Researcher: The target is a bacterial VapC family toxin from a type II toxin-antitoxin system: MAPVFVLDSSALLAFLYGERGREQVQELLLKATLSRVSLRLHRLHLGEVYYVFYRKGGARVAETMLGDVGQLPVVVEDRVSPALMREAGRIKASYRVSYADAFAVGLARIRKGTLVSADRHEFTPVESAEEVAVNWIR

The starting nanobody, numbered sequentially rather than by an antibody scheme, is: QVQLVESGGGLVQAGGSLRLSCAASGSDGPVWRVGWYRQAPGKQRELVAAIIFGILIIYADSVKGRFTLSRDNAKNTVYLQMNSLKPEDTAVYYCNVRNFGDYWGQGTQVTVSS

Backbone model:
């Protein structure tokens, strides 16, 4: 069974902008093309990337990003299941994280996977509490 | 800004080969997609082959097994090796680079005679 990694918006943005840490995301993507890992991204976090690109270049750029990202070997999760809602709610109530970031932690927990992120301020406390393993891209 | 210069087009007999080159100059961030499109007279421009985020290479069904897309990152150049050419491959071939912008070359003519 292939290990599961969950990307947050910071990881995807680092990859798309070519920022420091993009190489770690690229390595995971290459492994996913070989079915050595399973990469997941919730639609909510893709939505955060979408509005960043919409701000940058309007609907055309944001839609182009969606089309190109859609060809990557990443499973986009569309549902907020009752289990995900409960996990995200517990994380949001227990830690100083945004609700969107609580969903990233919740999804990683439900999939028994590792969260992939650049956002040390948000996720260091949840990693330290052993809520989720984190693959830090920088 | 990104400028694209295609080369390698020309006239060739059916069954022959050509290698197209697309040299990019300038930079506008990491490339999301780079590849080749073609347009025959009276037809819409169609994808031939593209590298997506440097990870995936996709080909049109009509060229699979005959055309090979490759990239030399050191030279910032993309190549299209076209083998077993057919008259229906006759078209103007355009290099395309996409990131935050969408950049096109001027095109290079490929003509395959029977």
């Amino acid at each position: 069974m292939a290990p599961v990694f969950v990307l947050d918006s910071s990881a995807l943005l680092a990859f798309l902008y070519g920022e420091r840490g993009r190489e770690q995301v690229q390595e995971l993507l290459l492994k996913a093309t070989l079915s050595r890992v399973s990469l997941r991204l919730h639609r909510l976090h893709l939505g955060e990337v979408y509005y960043v690109f919409y701000r940058k270049g309007g609907a055309r750029v944001a839609e182009t990003m969606l089309g190109d990202v859609g060809q990557l070997p990443v499973v986009v999760e569309d549902r907020v299941s009752p289990a995900l809602m409960r996990e995200a709610g517990r994380i949001k109530a227990s830690y100083r994280v945004s609700y969107a970031d609580a969903f990233a932690v919740g999804l990683a927990r439900i999939r028994k996977g590792t969260l992939v992120s650049a956002d040390r301020h948000e996720f260091t406390p949840v990693e330290s509490a052993e809520e989720v393993a984190v693959n830090w891209i920088r | 800004q990104v400028q694209l210069v295609e080369s390698g087009g020309g006239l060739v007999q059916a069954g022959g080969s050509l290698r197209l080159s697309c040299a990019a100059s300038g930079s506008d961030g990491p490339v999301w997609r780079v590849g080749w499109y073609r347009q025959a007279p009276g037809k819409q421009r169609e994808l031939v082959a593209a590298i997506i985020f440097g990870i995936l290479i996709i080909y049109a069904d009509s060229v699979k097994g005959r055309f090979t897309l490759s990239r030399d990152n050191a030279k910032n150049t993309v190549y299209l090796q076209m083998n077993s050419l057919k008259p229906e491959d006759t078209a103007v071939y355009y290099c395309n680079v996409r990131n935050f912008g969408d950049y096109w070359g001027q095109g290079t003519q490929v003509t395959v005679s029977s």

How does it sit?

Modeller: Every structure and binding effect here is a computational prediction, with no experimental measurement behind it. In CDR1, Pro30 rests on the target's Tyr17 and Gly18, and Trp32 on its Phe53, Thr64 and Met65. In CDR2, the binder's own Phe53 lies against Phe15, Leu16, Asp68, Val69 and Leu72, while Ile55 covers Phe15, Leu29 and Leu30. In CDR3, Arg98 touches Thr64 and forms a salt bridge with Asp68. Phe100 contacts the target's Tyr17, Phe53 and Lys56, with a backbone hydrogen bond to Arg60. This is our template until a mutant outranks it.

Researcher: Take the binder's Arg33 to Asn and Phe100 to Trp. Arg33 only grazes target Asp68, while Phe100 lies by Tyr17.

Modeller: Predicted binding is much weaker, and the mutant has no reliable pose to read contacts from. Tryptophan may be too bulky there, or the lost charge may matter.

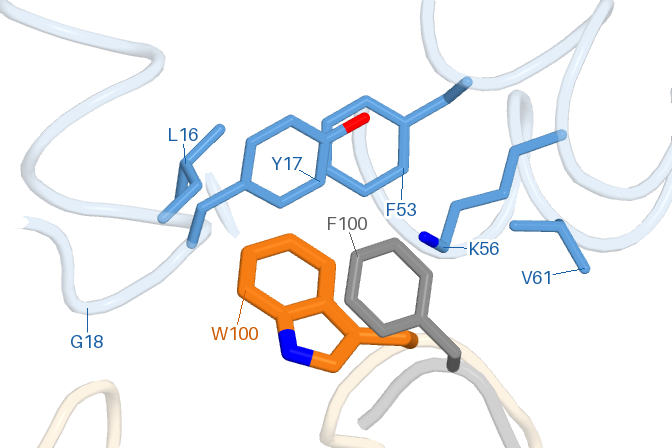
Phe100 to Trp near target Tyr17, Phe53 and Lys56, with the old side chain gray, the new one orange and target residues blue. Throughout, dashed lines are the polar contacts of just the one model drawn; the text counts only contacts that most of the models share.

Researcher: What about Arg33 to Leu, Ile55 to Val, Arg98 to Lys and Phe100 to Lys? Ile55 covers target Phe15, and Arg98 pairs with Asp68.

Modeller: It ranks lower, with an uncertain placement. Lysine keeps the charge at 98, but at 100 it replaces a ring that lay against aromatics and puts a positive charge near target Lys56, which could be unfavorable.

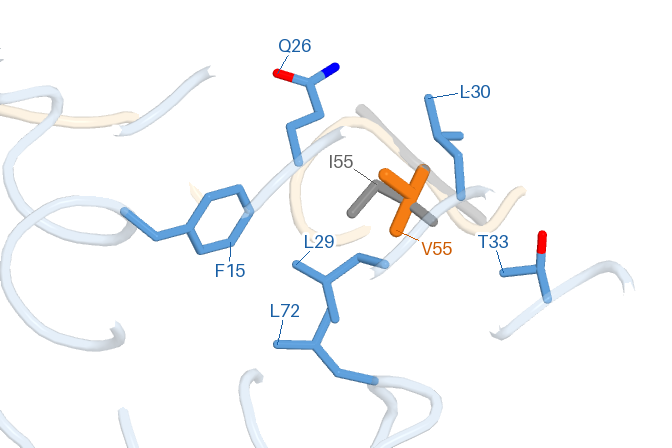
Ile55 to Val, overlaid on the template's pose, near target Phe15, Leu29 and Leu30.

Researcher: And Pro30 to Phe, Trp32 to Phe, Asn99 to Asp and Phe100 to Leu? All but Asn99 touch the target around Tyr17 and Phe53.

Modeller: The predicted effect is strongly negative. No dependable pose emerges, though shrinking two aromatic side chains together plausibly leaves that surface poorly covered.

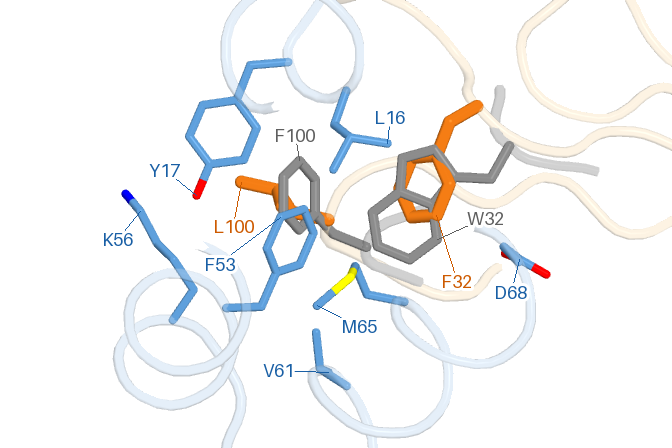
Phe100 to Leu and Trp32 to Phe near target Tyr17, Phe53 and Met65.

Researcher: In CDR2, consider Ile52 to Lys and Phe53 to Leu. Ile52 brushes target Asp68 and Gln71, and the ring sits among Phe15, Leu16 and Leu72.

Modeller: The pair is predicted to destabilize the complex, and its geometry is unresolved. Leucine is hydrophobic but may not fill the space a flat ring does.

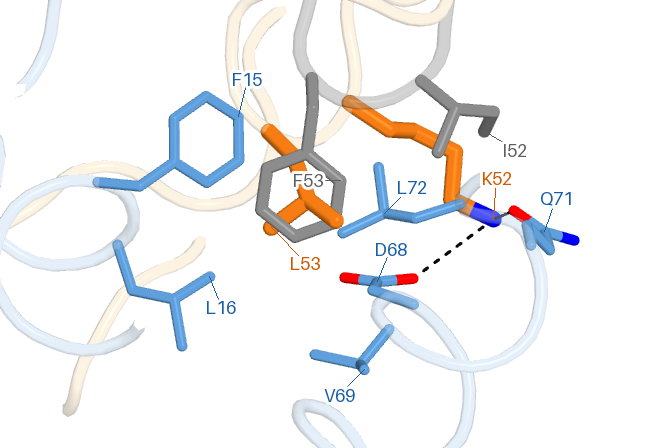
Phe53 to Leu and Ile52 to Lys near target Phe15, Asp68 and Leu72.

Researcher: Suppose we combine Gly29 to Phe, Val34 to Met, Ile55 to Val and Asn99 to Ile. Only Ile55 has steady contacts, with target Phe15, Leu29 and Leu30.

Modeller: That mutant ranks lower and has no clear pose. Valine's shorter reach might loosen the hydrophobic contact, but the other mutations could equally be responsible.

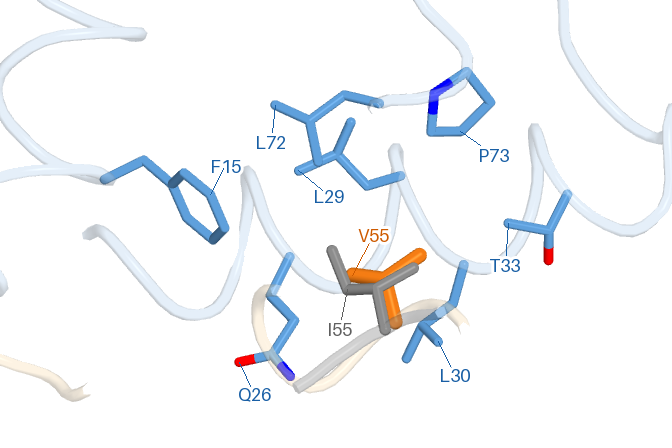
Ile55 to Val beside target Phe15, Leu29 and Leu30.

Researcher: How about Trp32 to Lys with the binder's Phe53 to Val? They lie against target Met65 and Phe15 respectively, among others.

Modeller: Predicted binding is far weaker, with no trustworthy arrangement. Removing both rings probably strips much of the nonpolar surface from the interface.

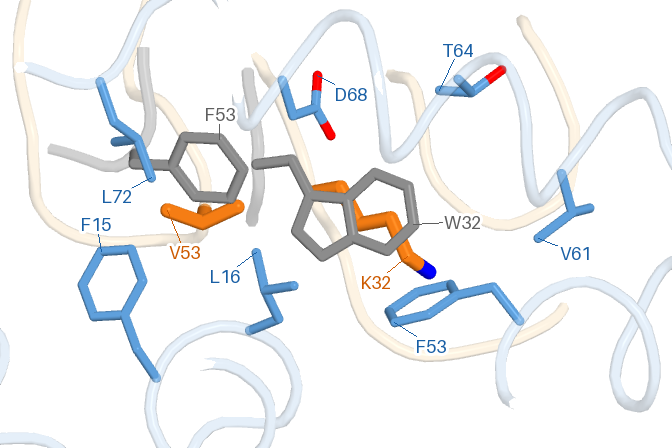
Phe53 to Val and Trp32 to Lys near target Phe15, Leu16 and Phe53.

Researcher: Leu56 to His and Phe100 to Leu? Leu56 just skims target Thr33, Gln71 and Leu72, whereas Phe100 rests on Tyr17.

Modeller: The predicted effect is negative, and the placement is doubtful. Since Leu56 makes so little contact, the missing ring at 100 is the likelier cause, though it isn't isolated.

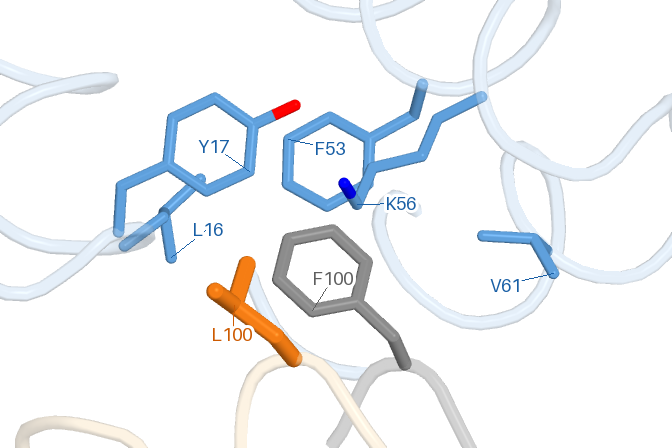
Phe100 to Leu beside target Tyr17, Phe53 and Lys56.

Researcher: What happens with Ile58 to Leu and Gly101 to Tyr? They lightly touch target Gln71 and Arg60 respectively.

Modeller: This ranks lower. Leu58 settles against Gln71, while Tyr101 finds no steady partner. Trp32 gains a hydrogen bond to the backbone of target Leu16 but leaves Thr64. These contacts don't explain the drop.

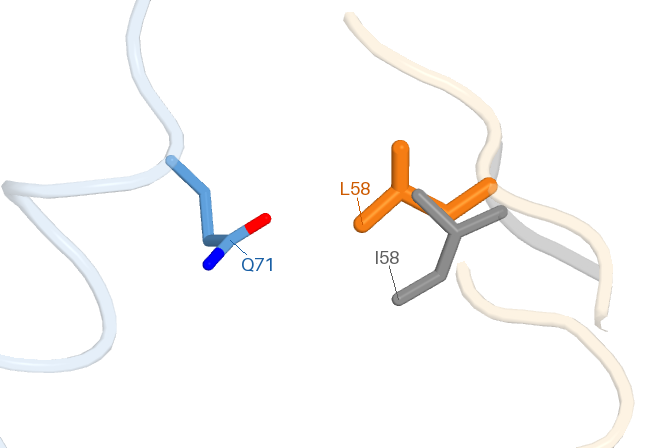
Ile58 to Leu beside target Gln71.

Researcher: Consider Arg33 to Tyr, Ile55 to Val, Arg98 to Tyr and Phe100 to Trp. Both arginines lie near target Asp68, Ile55 by Phe15 and Phe100 by Tyr17.

Modeller: The set is predicted to destabilize the complex greatly. Without a credible pose I can only infer, but losing both positive charges may leave Asp68 without a partner.

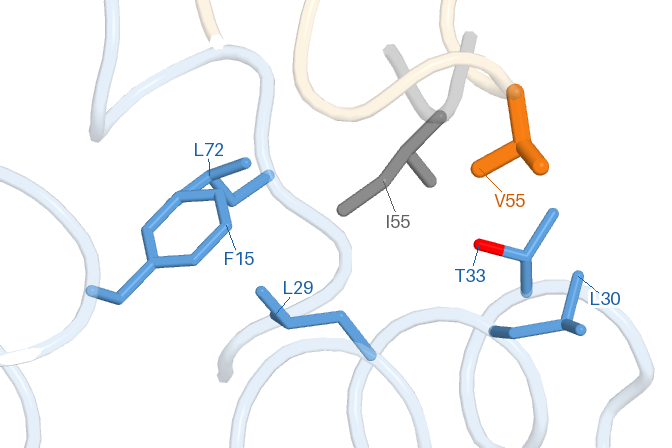
Ile55 to Val near target Phe15, Leu30 and Leu72.

Researcher: And just Arg33 to Tyr, at the edge of target Asp68, with Ile55 to Thr, on Phe15, Leu29 and Leu30?

Modeller: It ranks much lower, and the binder's position is unclear. Threonine brings a hydroxyl to a greasy patch, and Arg33 may matter more than its faint contact suggests.

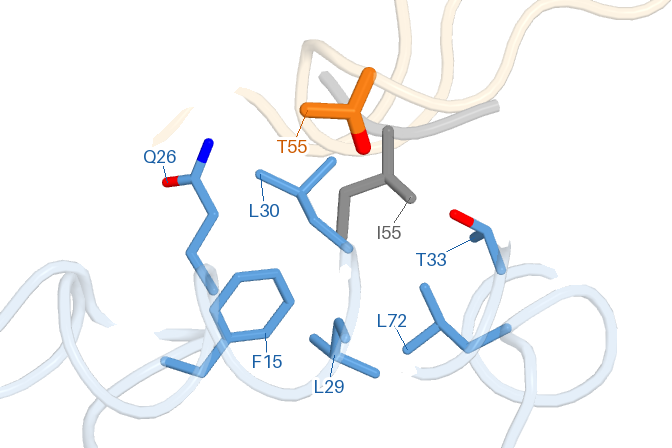
Ile55 to Thr, overlaid on the template's pose, near target Phe15, Leu29 and Leu30.

Researcher: What of Trp32 to Leu, Arg33 to Lys, Leu56 to Val and Asp102 to Glu? Trp32 covers target Phe53, Thr64 and Met65. The others only brush Asp68, Gln71 and Arg60 respectively.

Modeller: Predicted binding is weaker, with no settled pose. Three of these mutations are conservative, so suspicion falls on the lost ring at 32.

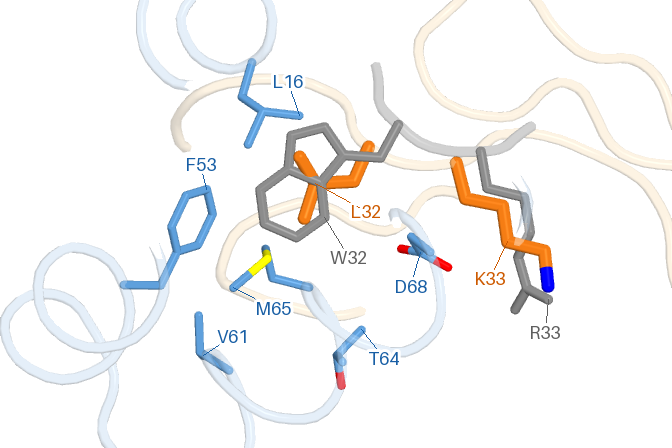
Trp32 to Leu and Arg33 to Lys near target Phe53, Met65 and Asp68.

Researcher: Take Trp32 to Tyr, Phe53 to Pro, Leu56 to Gly and Phe100 to Tyr. The three aromatics contact target Met65, Phe15 and Tyr17 respectively, and Leu56 is peripheral.

Modeller: The predicted effect is strongly negative, and no pose is convincing. Proline and glycine could distort CDR2 while removing its ring, so this says little about either tyrosine.

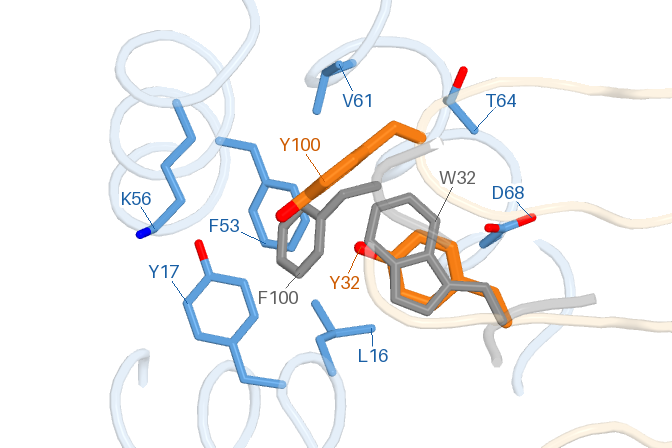
Trp32 to Tyr and Phe100 to Tyr near target Tyr17, Phe53 and Asp68.

Researcher: What about Gly29 to Phe and Arg98 to Pro? Gly29 has no steady contact, and Arg98 touches target Thr64 and forms the salt bridge with Asp68.

Modeller: The mutant ranks far higher and becomes the template. The binder shifts, with Pro98 against target Val61. Trp32 gains Leu16, Val61 and a hydrogen bond to Asp68. In exchange, Pro30 leaves Tyr17, the binder's Phe53 leaves Val69, and Ile55 leaves Leu29. Proline may stiffen CDR3 and free Asp68 for other partners. Phe29 makes no steady contact, but an indirect contribution remains possible.

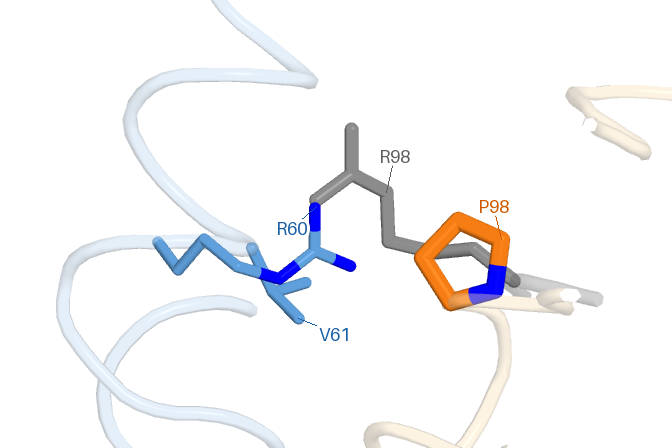
Arg98 to Pro, with the two binders superimposed, near target Arg60 and Val61.

Researcher: On that template, consider Trp32 to Tyr, Val34 to Met, Leu56 to Ile and Ile58 to Lys. Trp32 now spans target Leu16, Phe53, Val61, Thr64, Met65 and Asp68. Leu56 rests on Gln71, and the other two lack steady contacts.

Modeller: These are predicted to stabilize the complex, so all four enter the template. Tyr32 keeps Leu16, Phe53 and the hydrogen bond to Asp68. Ile56 only grazes Gln71, and Met34 and Lys58 have no steady partners. Pro30 packs against Gly18, and framework Tyr37 gains a hydrogen bond to target Arg60. The smaller ring may let the binder seat better, though no mutation can be credited alone.

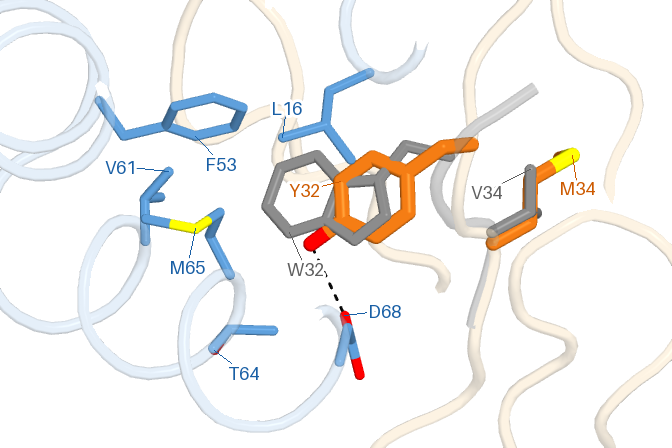
Trp32 to Tyr and Val34 to Met near target Leu16, Phe53 and Asp68.

Researcher: Then Pro30 to Val, Tyr32 to Arg, Asn99 to Ser and Gly101 to Leu? Pro30 sits on target Gly18 and Tyr32 bonds to Asp68. Asn99 skims Leu16 and Tyr17, and Gly101 skims Lys56, Gly57 and Val61.

Modeller: Predicted binding is much weaker. Arg32 makes a salt bridge with Asp68 and retains Leu16, but loses target Phe53. Val30 moves to Tyr17, Ser99 and Leu101 make only faint contact, and Pro98 comes off Val61. The added charge pair apparently cannot repay the lost packing.

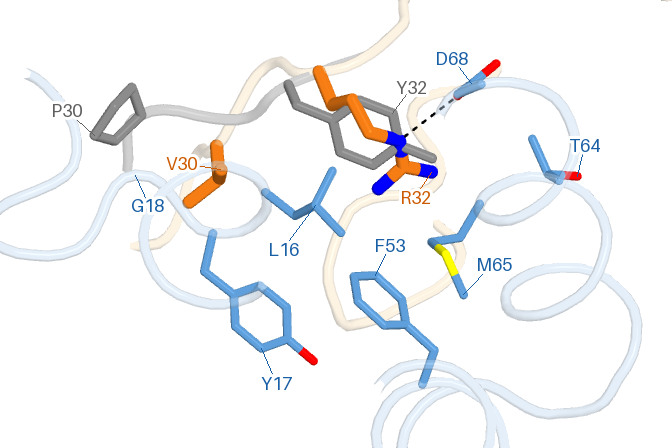
Tyr32 to Arg and Pro30 to Val near target Tyr17, Phe53 and Asp68.

Researcher: How about Ile52 to Tyr, Ile56 to Tyr, Pro98 to Val and Gly101 to Gln? Ile52 lies against target Asp68 and Pro98 against Val61. Ile56 and Gly101 are marginal contacts.

Modeller: It ranks far lower, without a reliable pose. Two added rings could crowd CDR2, and valine lacks proline's backbone constraint.

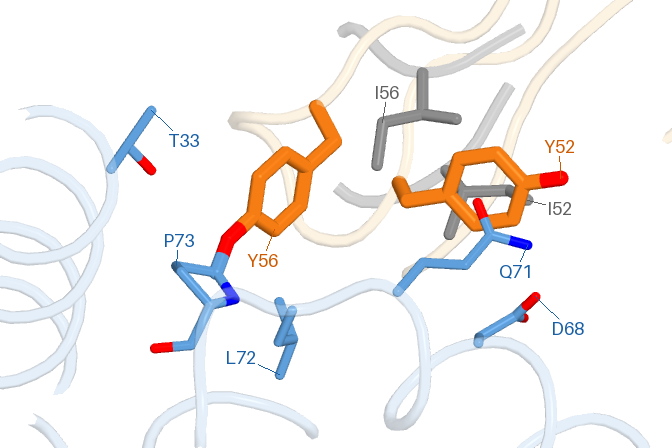
Ile56 to Tyr and Ile52 to Tyr near target Asp68, Gln71 and Leu72.

Researcher: And Tyr32 to Trp, Ile56 to Thr, Pro98 to Arg and Asn99 to Val? Tyr32 holds target Asp68 and Pro98 touches Val61, while Ile56 brushes Gln71 and Asn99 brushes Tyr17.

Modeller: The predicted effect is negative. The pose shifts, and Trp32 and Arg98 resume their starting contacts, salt bridge included. Thr56 bonds to the backbone of Gln71, Ile52 meets that residue too, and Phe29 and Pro30 reach Tyr17. Val99 has no steady partner. However, Arg33 loses its packing on Thr64 and Asp68, and Tyr37 its bond to Arg60. Arg98 may compete with Arg33 for Asp68, favoring a poorer seating.

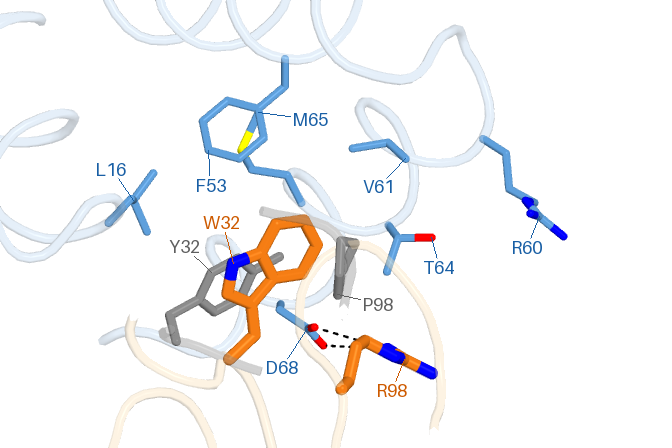
Tyr32 to Trp and Pro98 to Arg near target Arg60, Val61 and Asp68.

Researcher: What about Phe29 to Thr and the binder's Phe53 to Ile? Phe29 has no steady contact, while Phe53 touches target Phe15, Leu16, Asp68 and Leu72.

Modeller: They are predicted to destabilize the complex sharply. Ile53 keeps only Phe15, and Thr29 takes Gly18 as Pro30 loses it. A short, branched side chain probably cannot span the ring's site.

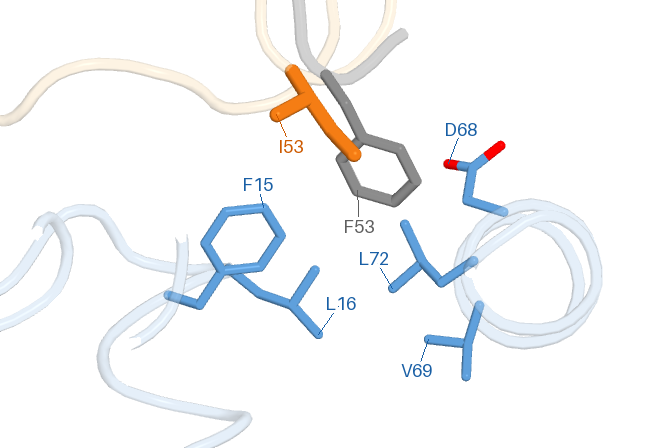
Phe53 to Ile among target Phe15, Leu16, Asp68 and Leu72.

Researcher: Which design comes out best overall?

Modeller: The template carrying Gly29 to Phe, Trp32 to Tyr, Val34 to Met, Leu56 to Ile, Ile58 to Lys and Arg98 to Pro. It ranks far higher than the start, with a confidently predicted interface: QVQLVESGGGLVQAGGSLRLSCAASGSDFPVYRMGWYRQAPGKQRELVAAIIFGIIIKYADSVKGRFTLSRDNAKNTVYLQMNSLKPEDTAVYYCNVPNFGDYWGQGTQVTVSS

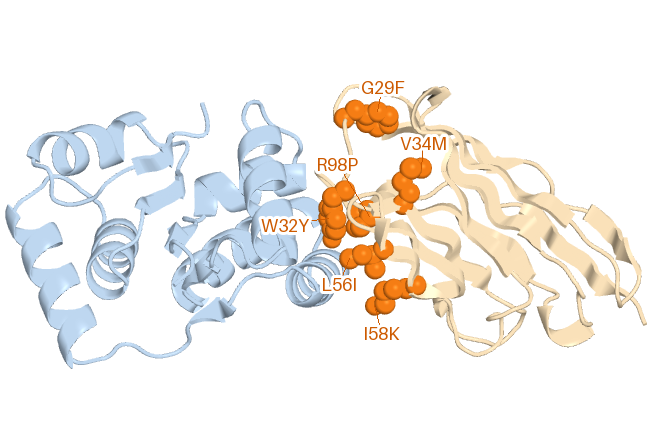
The final complex, target pale blue and binder pale orange, with side chains that differ from the start as orange spheres.

Researcher: So what does this target want from a binder?

Modeller: The predictions favor aromatic rings over its nonpolar patches: the binder's Phe53 on Phe15, Leu16 and Leu72, Tyr32 on Leu16 and the target's Phe53, and Phe100 on Tyr17. Compact prolines at 30 and 98 suit target Gly18 and Val61.

Two charged target residues organize the polar contacts. Asp68 takes a hydrogen bond from Tyr32 and a salt bridge from Arg33, with Ile52 alongside. Arg60 pairs with the binder's Asp102, hydrogen bonds to Tyr37 and Asn96, and lies against Trp104.

The predictions argue against non-aromatic residues at 32, 53 or 100, against replacing Arg33 or shortening Ile55, and against restoring arginine at 98 merely for its salt bridge. Every mutant changes several residues, so these preferences are inferred from combinations.